# Supplementary note: residue-level swaps in a nanobody against the endonuclease YhcR

The binder covers a patch of YhcR, a Flavobacteriales endonuclease, built from helical segments and the loops beside them. Its middle is greasy and aromatic, and charged and polar side chains lie around it. The binder is a nanobody, numbered here sequentially along the chain.

Target sequence: MKQLNVIGQTISKTHLKIEKYNDGDGIFVKNLITNEVIEIRFYGIDAPELTPCKKLKQDELETSVSGRLLIELGYKSLEFLKTLAQINDPVTLIQERDNTKDKYGRTLGYLILKDGRIINEEMIKFGFAKAYNKIHCNQLPLYQELNLKAKSEGLGLYSYVKNF

Starting nanobody: EVQLVESGGGLVQAGGSLRLSCAASGSISNALMMGWYRQAPGKQRVVVASILASGITFYSNSVKGRFTISRDNAKNTVYLQMNSLKPEDTAVYYCWLVSSSGRRYWGQGTQVTVSS

The two are predicted to dock like this:
Amino acid sequence: MKQLNVIGQTISKTHLKIEKYNDGDGIFVKNLITNEVIEIRFYGIDAPELTPCKKLKQDELETSVSGRLLIELGYKSLEFLKTLAQINDPVTLIQERDNTKDKYGRTLGYLILKDGRIINEEMIKFGFAKAYNKIHCNQLPLYQELNLKAKSEGLGLYSYVKNF
Amino acid sequence: EVQLVESGGGLVQAGGSLRLSCAASGSISNALMMGWYRQAPGKQRVVVASILASGITFYSNSVKGRFTISRDNAKNTVYLQMNSLKPEDTAVYYCWLVSSSGRRYWGQGTQVTVSS
Repeated sequence: MKQLNVIGQTISKTHLKIEKYNDGDGIFVKNLITNEVIEIRFYGIDAPELTPCKKLKQDELETSVSGRLLIELGYKSLEFLKTLAQINDPVTLIQERDNTKDKYGRTLGYLILKDGRIINEEMIKFGFAKAYNKIHCNQLPLYQELNLKAKSEGLGLYSYVKNF
Repeated sequence: EVQLVESGGGLVQAGGSLRLSCAASGSISNALMMGWYRQAPGKQRVVVASILASGITFYSNSVKGRFTISRDNAKNTVYLQMNSLKPEDTAVYYCWLVSSSGRRYWGQGTQVTVSS
């Protein structure tokens, strides 16, 4: 049975539902009490970009994968996220107390599904995101291990490329 | 609990075709992902094809253009059509399924042998 093992103090935010999709490493949730819509950037994972941008050019250089293919892979990550979590699904946001926003002001967190699965972890486990230390989290060592396993098995995006 | 049973393996000449079938003991319509992996002697298991609940498919580079995965939800069956077979495709092929709860299930495997 899966559980989130986070060292240190955490903040739990409930009464959230999935409002709309963004990309493979972020999603919008709605607070059912305040009606506020919040963009969540998933801790510790990275999915390929959906549009041309500076990050995409950097990814091309780092991976030797064309930007066109990386964009295709980004949409495949998003499609897996859509099978994992549906619009209006209830979710819980878990944040690490000292790491709740990134330098761009995006809300960081783990998103927990009704059945206890962690979206961040599922994305990596099935090869639709990679472990990513630039959006650090205490689960990062676990995510690195899961990333290597998904890559070795050729899961998800790793059926197309060695790295993304 | 879901049980998966593969069929359709066998011996075939290089350049030939085989169609693998995987019958599930229950409904597959809500599965997150289904697919096929293979394990050649002395090698790690690798996924060769998978299909999402949405119908979107994924293929390894070694089989892209030659293998086709499909599903028939009414028959609770997933298929792997394997064309232009090569000796390198020789392996035990296993069906697998990820349920709506994220749990993985595996079949018993079916041997595919491609002779030159």

On the target, Phe80, Thr83, Leu84, Phe126 and Phe128 provide much of the apolar surface. Lys76, Glu79, Arg117, Glu122, Lys125 and Glu153 supply charge, and Ser159 and Tyr160 lie at one edge. All structures and effects described here are computed from modelled interfaces; none is measured. Each mutant is compared with the parent, the best design up to that point, which at first is the starting nanobody.

## 1. S100P

The first mutant carries S100P in CDR3, and the swap is predicted to leave binding about unchanged. The starting design stays the parent. Ser100 contacts the target through its backbone, which hydrogen-bonds to target Arg117, and Pro100 keeps that bond. This probably explains the small effect, since the contact does not rely on the serine side chain.

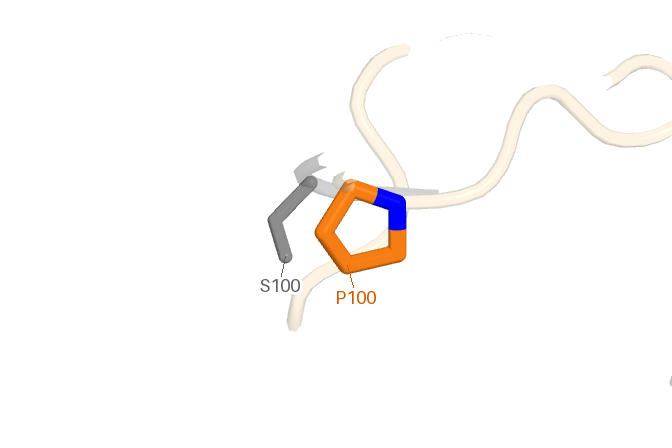
Close-up of S100P, with the old side chain in gray and the new one in orange; no target residue is close enough to be drawn. These views use one predicted model apiece and draw its polar contacts as dashes; the discussion ignores those that don't recur across predictions.

## 2. L32R

L32R, in CDR1, is predicted to impair binding severely, so the parent is retained. In the parent, Leu32 rests against target Thr83 and Leu84. The model finds no reliable placement for Arg32. A likely reason is that arginine brings a positive charge to a spot where an uncharged side chain had sat against Leu84.

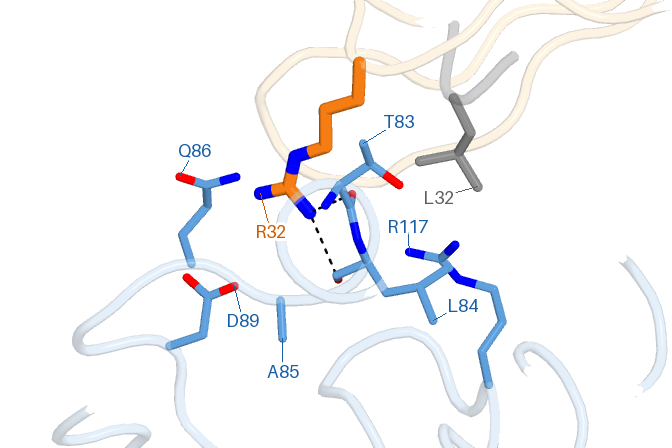
Close-up of L32R with target residues Thr83, Leu84, Ala85, Gln86, Asp89 and Arg117.

## 3. R104M

In CDR3, R104M is also predicted to impair binding severely, and the parent does not change. Arg104 forms a salt bridge with target Glu153. Methionine has no charge and cannot replace it, but the mutant's interface is not modelled reliably, so the contacts do not settle how much of the drop comes from that loss.

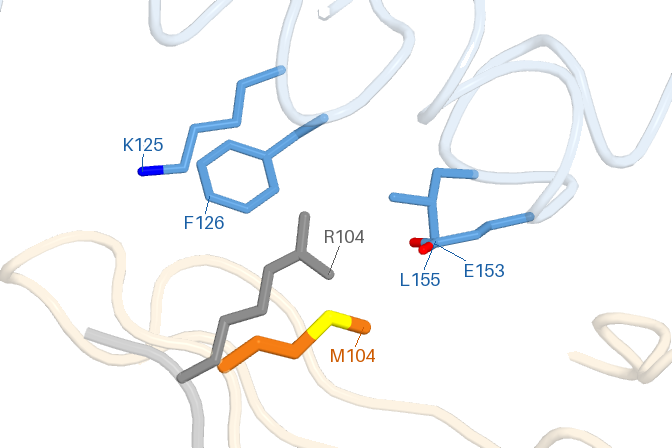
Close-up of R104M with target residues Lys125, Phe126, Glu153 and Leu155.

## 4. Y59R/S101T

This mutant combines Y59R in CDR2 with S101T in CDR3. Predicted binding is about the same, and the parent stays in place. Residue 59 only grazes target Ser159 and Tyr160, as tyrosine or as arginine. Ser101 lies lightly near Asp115 and Arg117, while Thr101 keeps only the Arg117 contact. Binder Lys64 also loses its contact with Tyr160. With such slight contacts at both positions, a small effect is unsurprising.

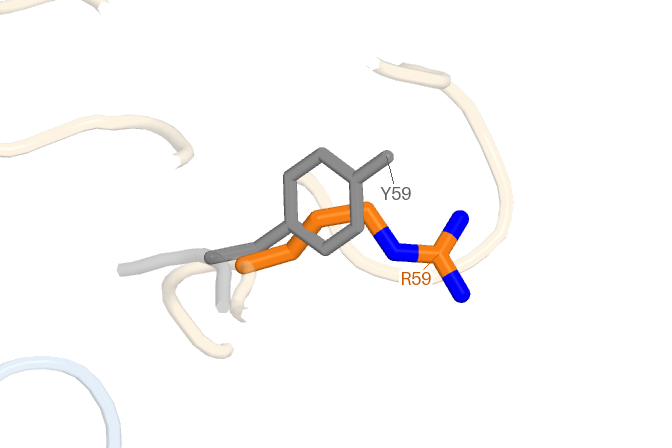
Close-up of Y59R; no target residue is close enough to be drawn.

## 5. L52R

L52R, in CDR2, is predicted to impair binding severely; the parent is kept. Leu52 nestles against target Glu79, Phe80 and Thr83. No dependable arrangement emerges for Arg52, even though Glu79 carries the opposite charge. Probably a large, charged side chain is a poor substitute for leucine beside Phe80.

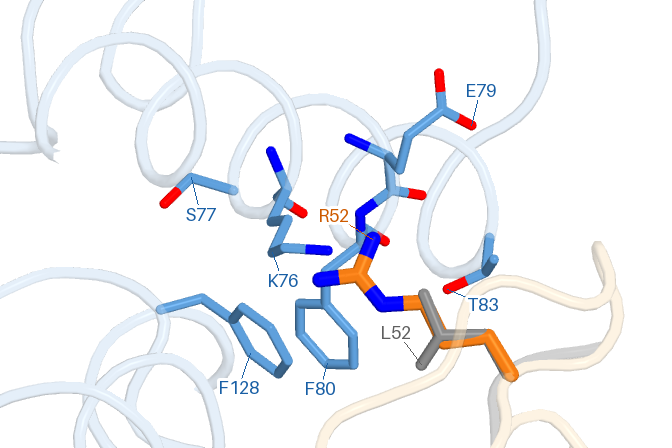
Close-up of L52R, laid onto the earlier design's pose, with target residues Lys76, Ser77, Glu79, Phe80, Thr83 and Phe128.

## 6. S100D

The swap S100D returns to the CDR3 position whose backbone bonds to target Arg117. Aspartate there is predicted to impair binding severely, and the parent remains. The mutant's interface cannot be modelled with confidence. A negative charge near Arg117 might be expected to help, so the contacts offer no clear explanation.

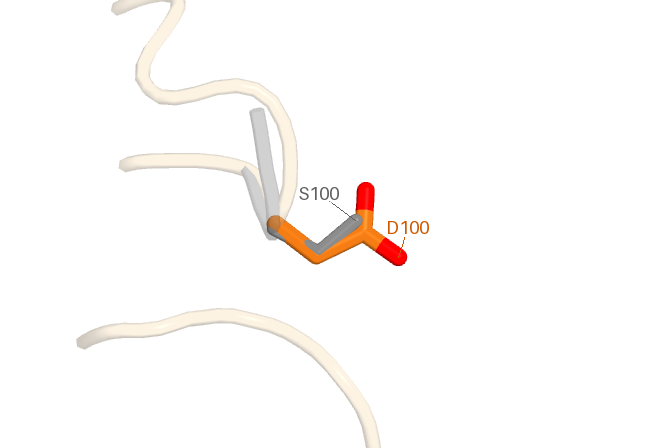
Close-up of S100D, laid onto the earlier design's pose; no target residue is close enough to be drawn.

## 7. F58Y/Y59D

Two neighbouring CDR2 residues change together in F58Y/Y59D. The pair is predicted to impair binding, and the parent holds. Phe58 lies against target Lys76, Phe128 and Tyr160, whereas Tyr59 touches Ser159 and Tyr160 only lightly. Neither new side chain is placed reliably. Tyr58 adds a hydroxyl and Asp59 a negative charge, but nothing here separates their effects.

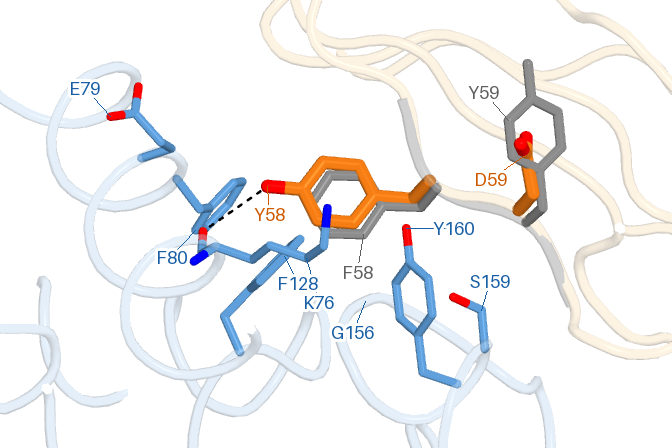
Close-up of F58Y/Y59D with target residues Lys76, Glu79, Phe80, Phe128, Gly156, Ser159 and Tyr160.

## 8. M33I

M33I, in CDR1, is predicted to impair binding, leaving the parent as it was. Met33 contacts target Phe128; Ile33 turns up against Phe80 and Phe126 instead. Lys64 also loses Tyr160, though the same loss accompanies a near-neutral result in Y59R/S101T. The shorter isoleucine side chain may simply be unable to maintain the Phe128 contact.

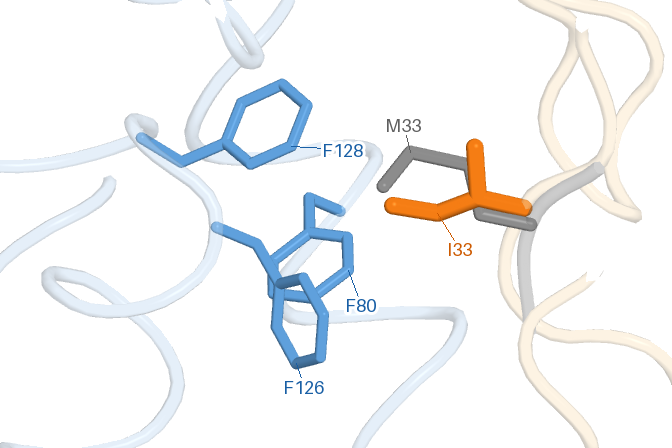
Close-up of M33I with target residues Phe80, Phe126 and Phe128.

## 9. L32F

With L32F, CDR1 position 32 stays apolar but becomes larger and aromatic. Binding is predicted to be severely impaired, and the parent is unchanged. Leu32 sits against target Thr83 and Leu84, while Phe32 has no trustworthy placement. The added bulk is a plausible cause.

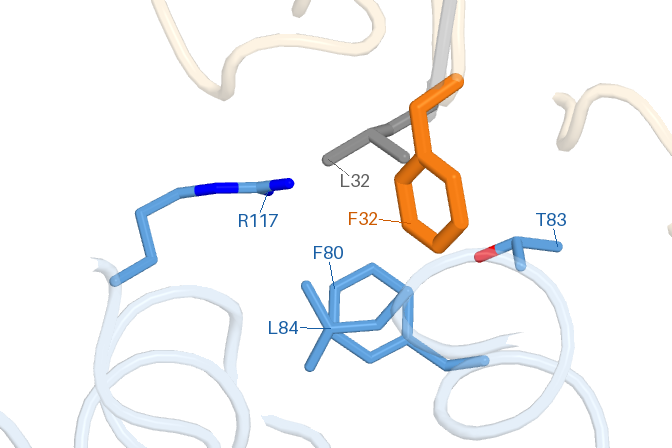
Close-up of L32F, laid onto the earlier design's pose, with target residues Phe80, Thr83, Leu84 and Arg117.

## 10. L32Q/Y59R

L32Q in CDR1 is paired with Y59R in CDR2. This mutant is predicted to bind about as well as the parent, which stays. Gln32 gives up the leucine's contact with target Leu84, but it reaches Phe80 and hydrogen-bonds to Thr83 and Arg117. Those bonds may offset the lost apolar contact. Arg59 still only brushes Tyr160, and Lys64 no longer touches that residue.

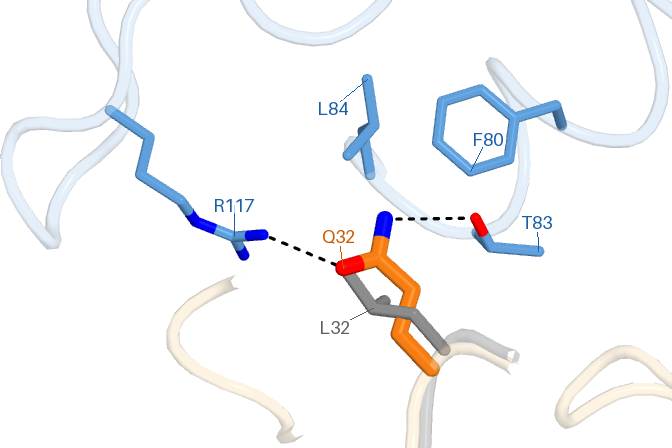
Close-up of L32Q with target residues Phe80, Thr83, Leu84 and Arg117.

## 11. F58L/Y59H

F58L/Y59H changes the same CDR2 pair as the seventh mutant. It is predicted to improve binding and becomes the new parent. Leu58 keeps the phenylalanine's contacts with target Lys76, Phe128 and Tyr160 and adds Gly156. His59, like Tyr59, lies only lightly against Ser159 and Tyr160, and Lys64 loses Tyr160. The smaller apolar leucine may suit this surface better, but the two swaps are never tested apart.

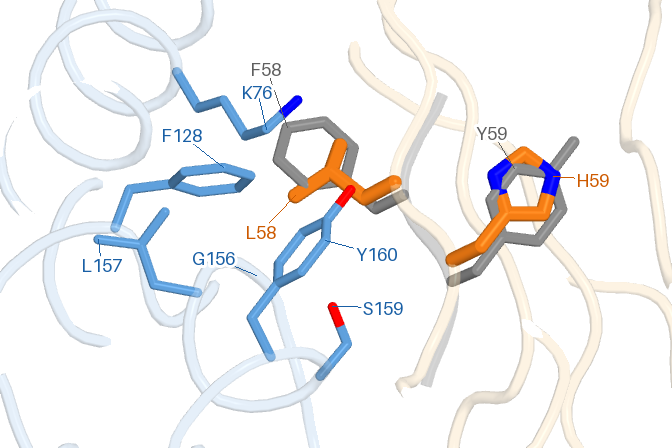
Close-up of F58L/Y59H with target residues Lys76, Phe128, Gly156, Leu157, Ser159 and Tyr160.

## 12. S100P

S100P is tried again, now alongside Leu58 and His59. Once more predicted binding is about the same, so the parent does not move. Pro100 preserves the backbone hydrogen bond to target Arg117, although neighbouring Ser101 loses its own backbone bond to that residue. Keeping the bond at position 100 is probably enough to hold binding level.

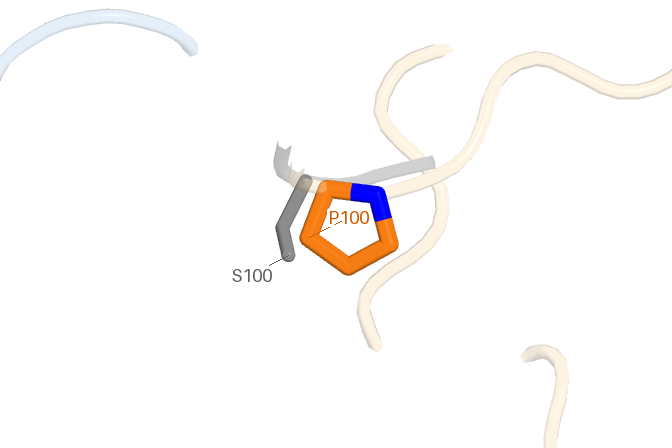
Close-up of S100P in the newer parent; no target residue is close enough to be drawn.

## 13. G102E

G102E puts a long acidic side chain into CDR3. It is predicted to impair binding severely, and the parent is retained. Gly102 lies lightly against target Arg117, Glu122 and Phe126. Glu102 has no reliable placement. Arg117 could in principle attract it, but repulsion from the like-charged Glu122 is a likely problem.

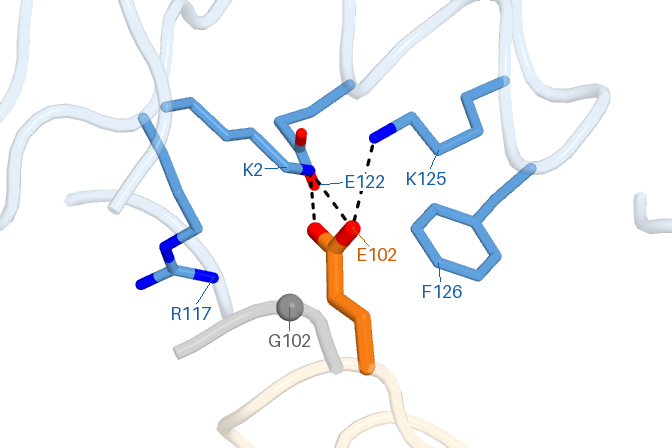
Close-up of G102E with target residues Lys2, Arg117, Glu122, Lys125 and Phe126.

## 14. G102S

At the same CDR3 position, G102S is predicted to improve binding by a large margin, and it becomes the parent. Where Gly102 makes only light contact, Ser102 hydrogen-bonds to target Arg117 and Glu122 and rests against Phe126. The backbone bond from Ser101 to Arg117 disappears. A small, uncharged polar side chain probably suits this mixed-charge spot because it can bond to both residues.

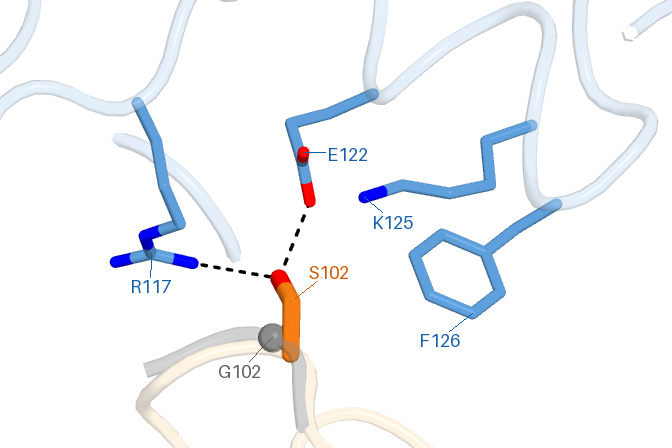
Close-up of G102S with target residues Arg117, Glu122, Lys125 and Phe126.

## 15. A53G

A53G, in CDR2, removes a single methyl group. Predicted binding is about the same, and the parent stays. Ala53 sits against target Thr83, and Gly53 retains only a faint contact there. The apolar surface lost is small, which fits the result.

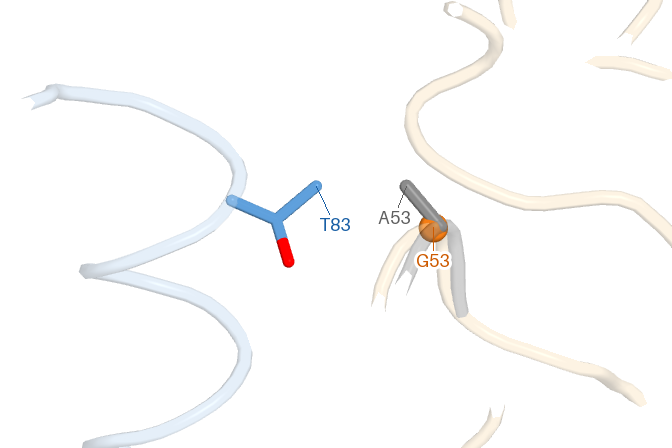
Close-up of A53G with target residue Thr83.

## 16. S102T/R104S

S102T and R104S alter two CDR3 positions at once. Together they are predicted to impair binding severely, so the parent is kept. Thr102 still touches target Arg117, Glu122 and Phe126 but hydrogen-bonds only to Glu122. Ser104 loses the salt bridge with Glu153 and merely skims Phe126. Met33 gains Phe80, while Thr57 loses a backbone hydrogen bond to Lys76. Either swap, or both, could be responsible.

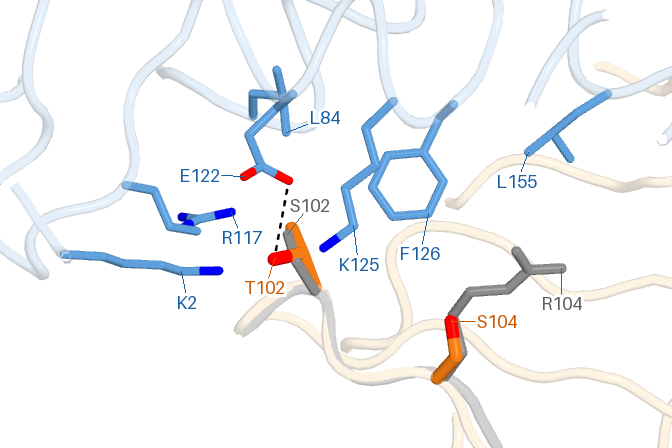
Close-up of S102T/R104S with target residues Lys2, Leu84, Arg117, Glu122, Lys125, Phe126 and Leu155.

## 17. R104E

R104E reverses the charge at this CDR3 position. It is predicted to improve binding and becomes the new parent. The salt bridge from Arg104 to target Glu153 is gone, and Glu104 lies lightly by Lys125 and Phe126. Elsewhere Met33 gains Phe80, Tyr37 settles against Glu153 and Gln44 hydrogen-bonds to Ser152; Thr57 loses its backbone bond to Lys76, and Ser60 its contact with Ser159. Attraction between Glu104 and Lys125 may contribute. Evidently, losing the salt bridge is not enough by itself to explain the poor result of R104M.

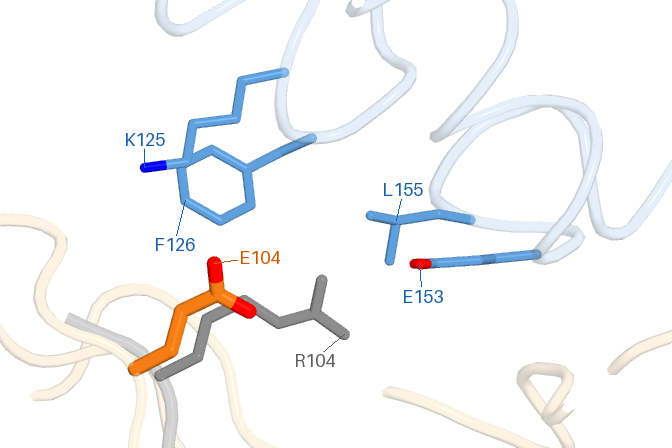
Close-up of R104E with target residues Lys125, Phe126, Glu153 and Leu155.

## 18. E104K

E104K restores a positive charge at position 104. It is predicted to impair binding, and the parent stands. Lys104 contacts target Phe126 and forms a salt bridge with Glu153, and Thr57 regains its backbone bond to Lys76. Against that, Val46 loses Glu153, Leu52 loses Phe128 and Trp96 loses Phe126. Repulsion between Lys104 and Lys125 is one possible cause.

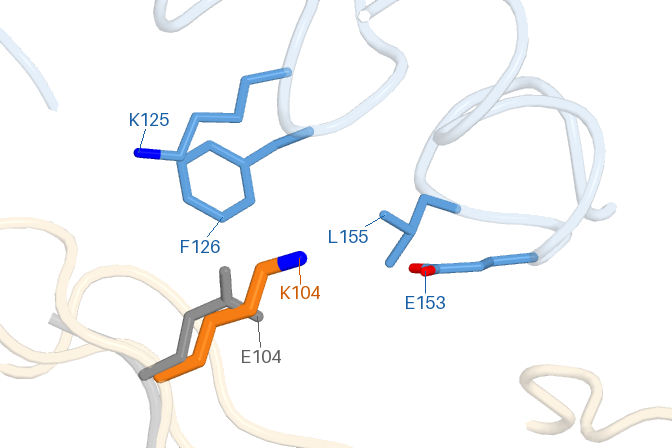
Close-up of E104K with target residues Lys125, Phe126, Glu153 and Leu155.

## Final design

The best design overall is the R104E mutant, which carries F58L/Y59H/G102S/R104E relative to the start. It is predicted to bind far better than the starting nanobody, and its modelled interface is confident.

Final nanobody: EVQLVESGGGLVQAGGSLRLSCAASGSISNALMMGWYRQAPGKQRVVVASILASGITLHSNSVKGRFTISRDNAKNTVYLQMNSLKPEDTAVYYCWLVSSSSREYWGQGTQVTVSS

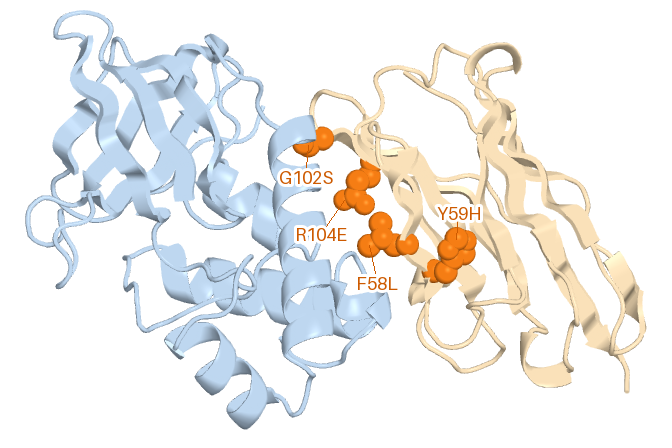
The whole final complex, with the target in pale blue, the binder in pale orange and the side chains that differ from the start as orange spheres.

## What this target wants from a binder

The predictions favor an apolar core with a few well-placed polar contacts. Leu52 lies against target Phe80 and Phe128, and arginine is strongly disfavored there. Met33 reaches Phe80, Phe126 and Phe128, and is preferred to isoleucine. Position 32 favors a side chain of moderate size: leucine serves well and glutamine appears tolerated, though it was tried only with Y59R, while arginine and phenylalanine are strongly disfavored. Leucine at 58 looks favorable beside Phe128, Gly156 and Tyr160, but its share of the gain cannot be separated from that of His59.

In CDR3, serine at 102 is the clearest preference, bonding to Arg117 and Glu122; glutamate is strongly disfavored. Threonine there remains uncertain because it came with R104S. Position 100 accepts serine or proline but not aspartate. At 104, near Lys125, glutamate is favored over arginine, and arginine over methionine; lysine also falls short of glutamate, even with a salt bridge to Glu153.

Val47, bonded backbone to backbone with Glu153, and Asn61, bonded to Ser159 and Tyr160, also support the final interface, but no swap tests them. The predictions advise against charge or extra bulk facing the apolar patch, and against judging a swap by one salt bridge alone.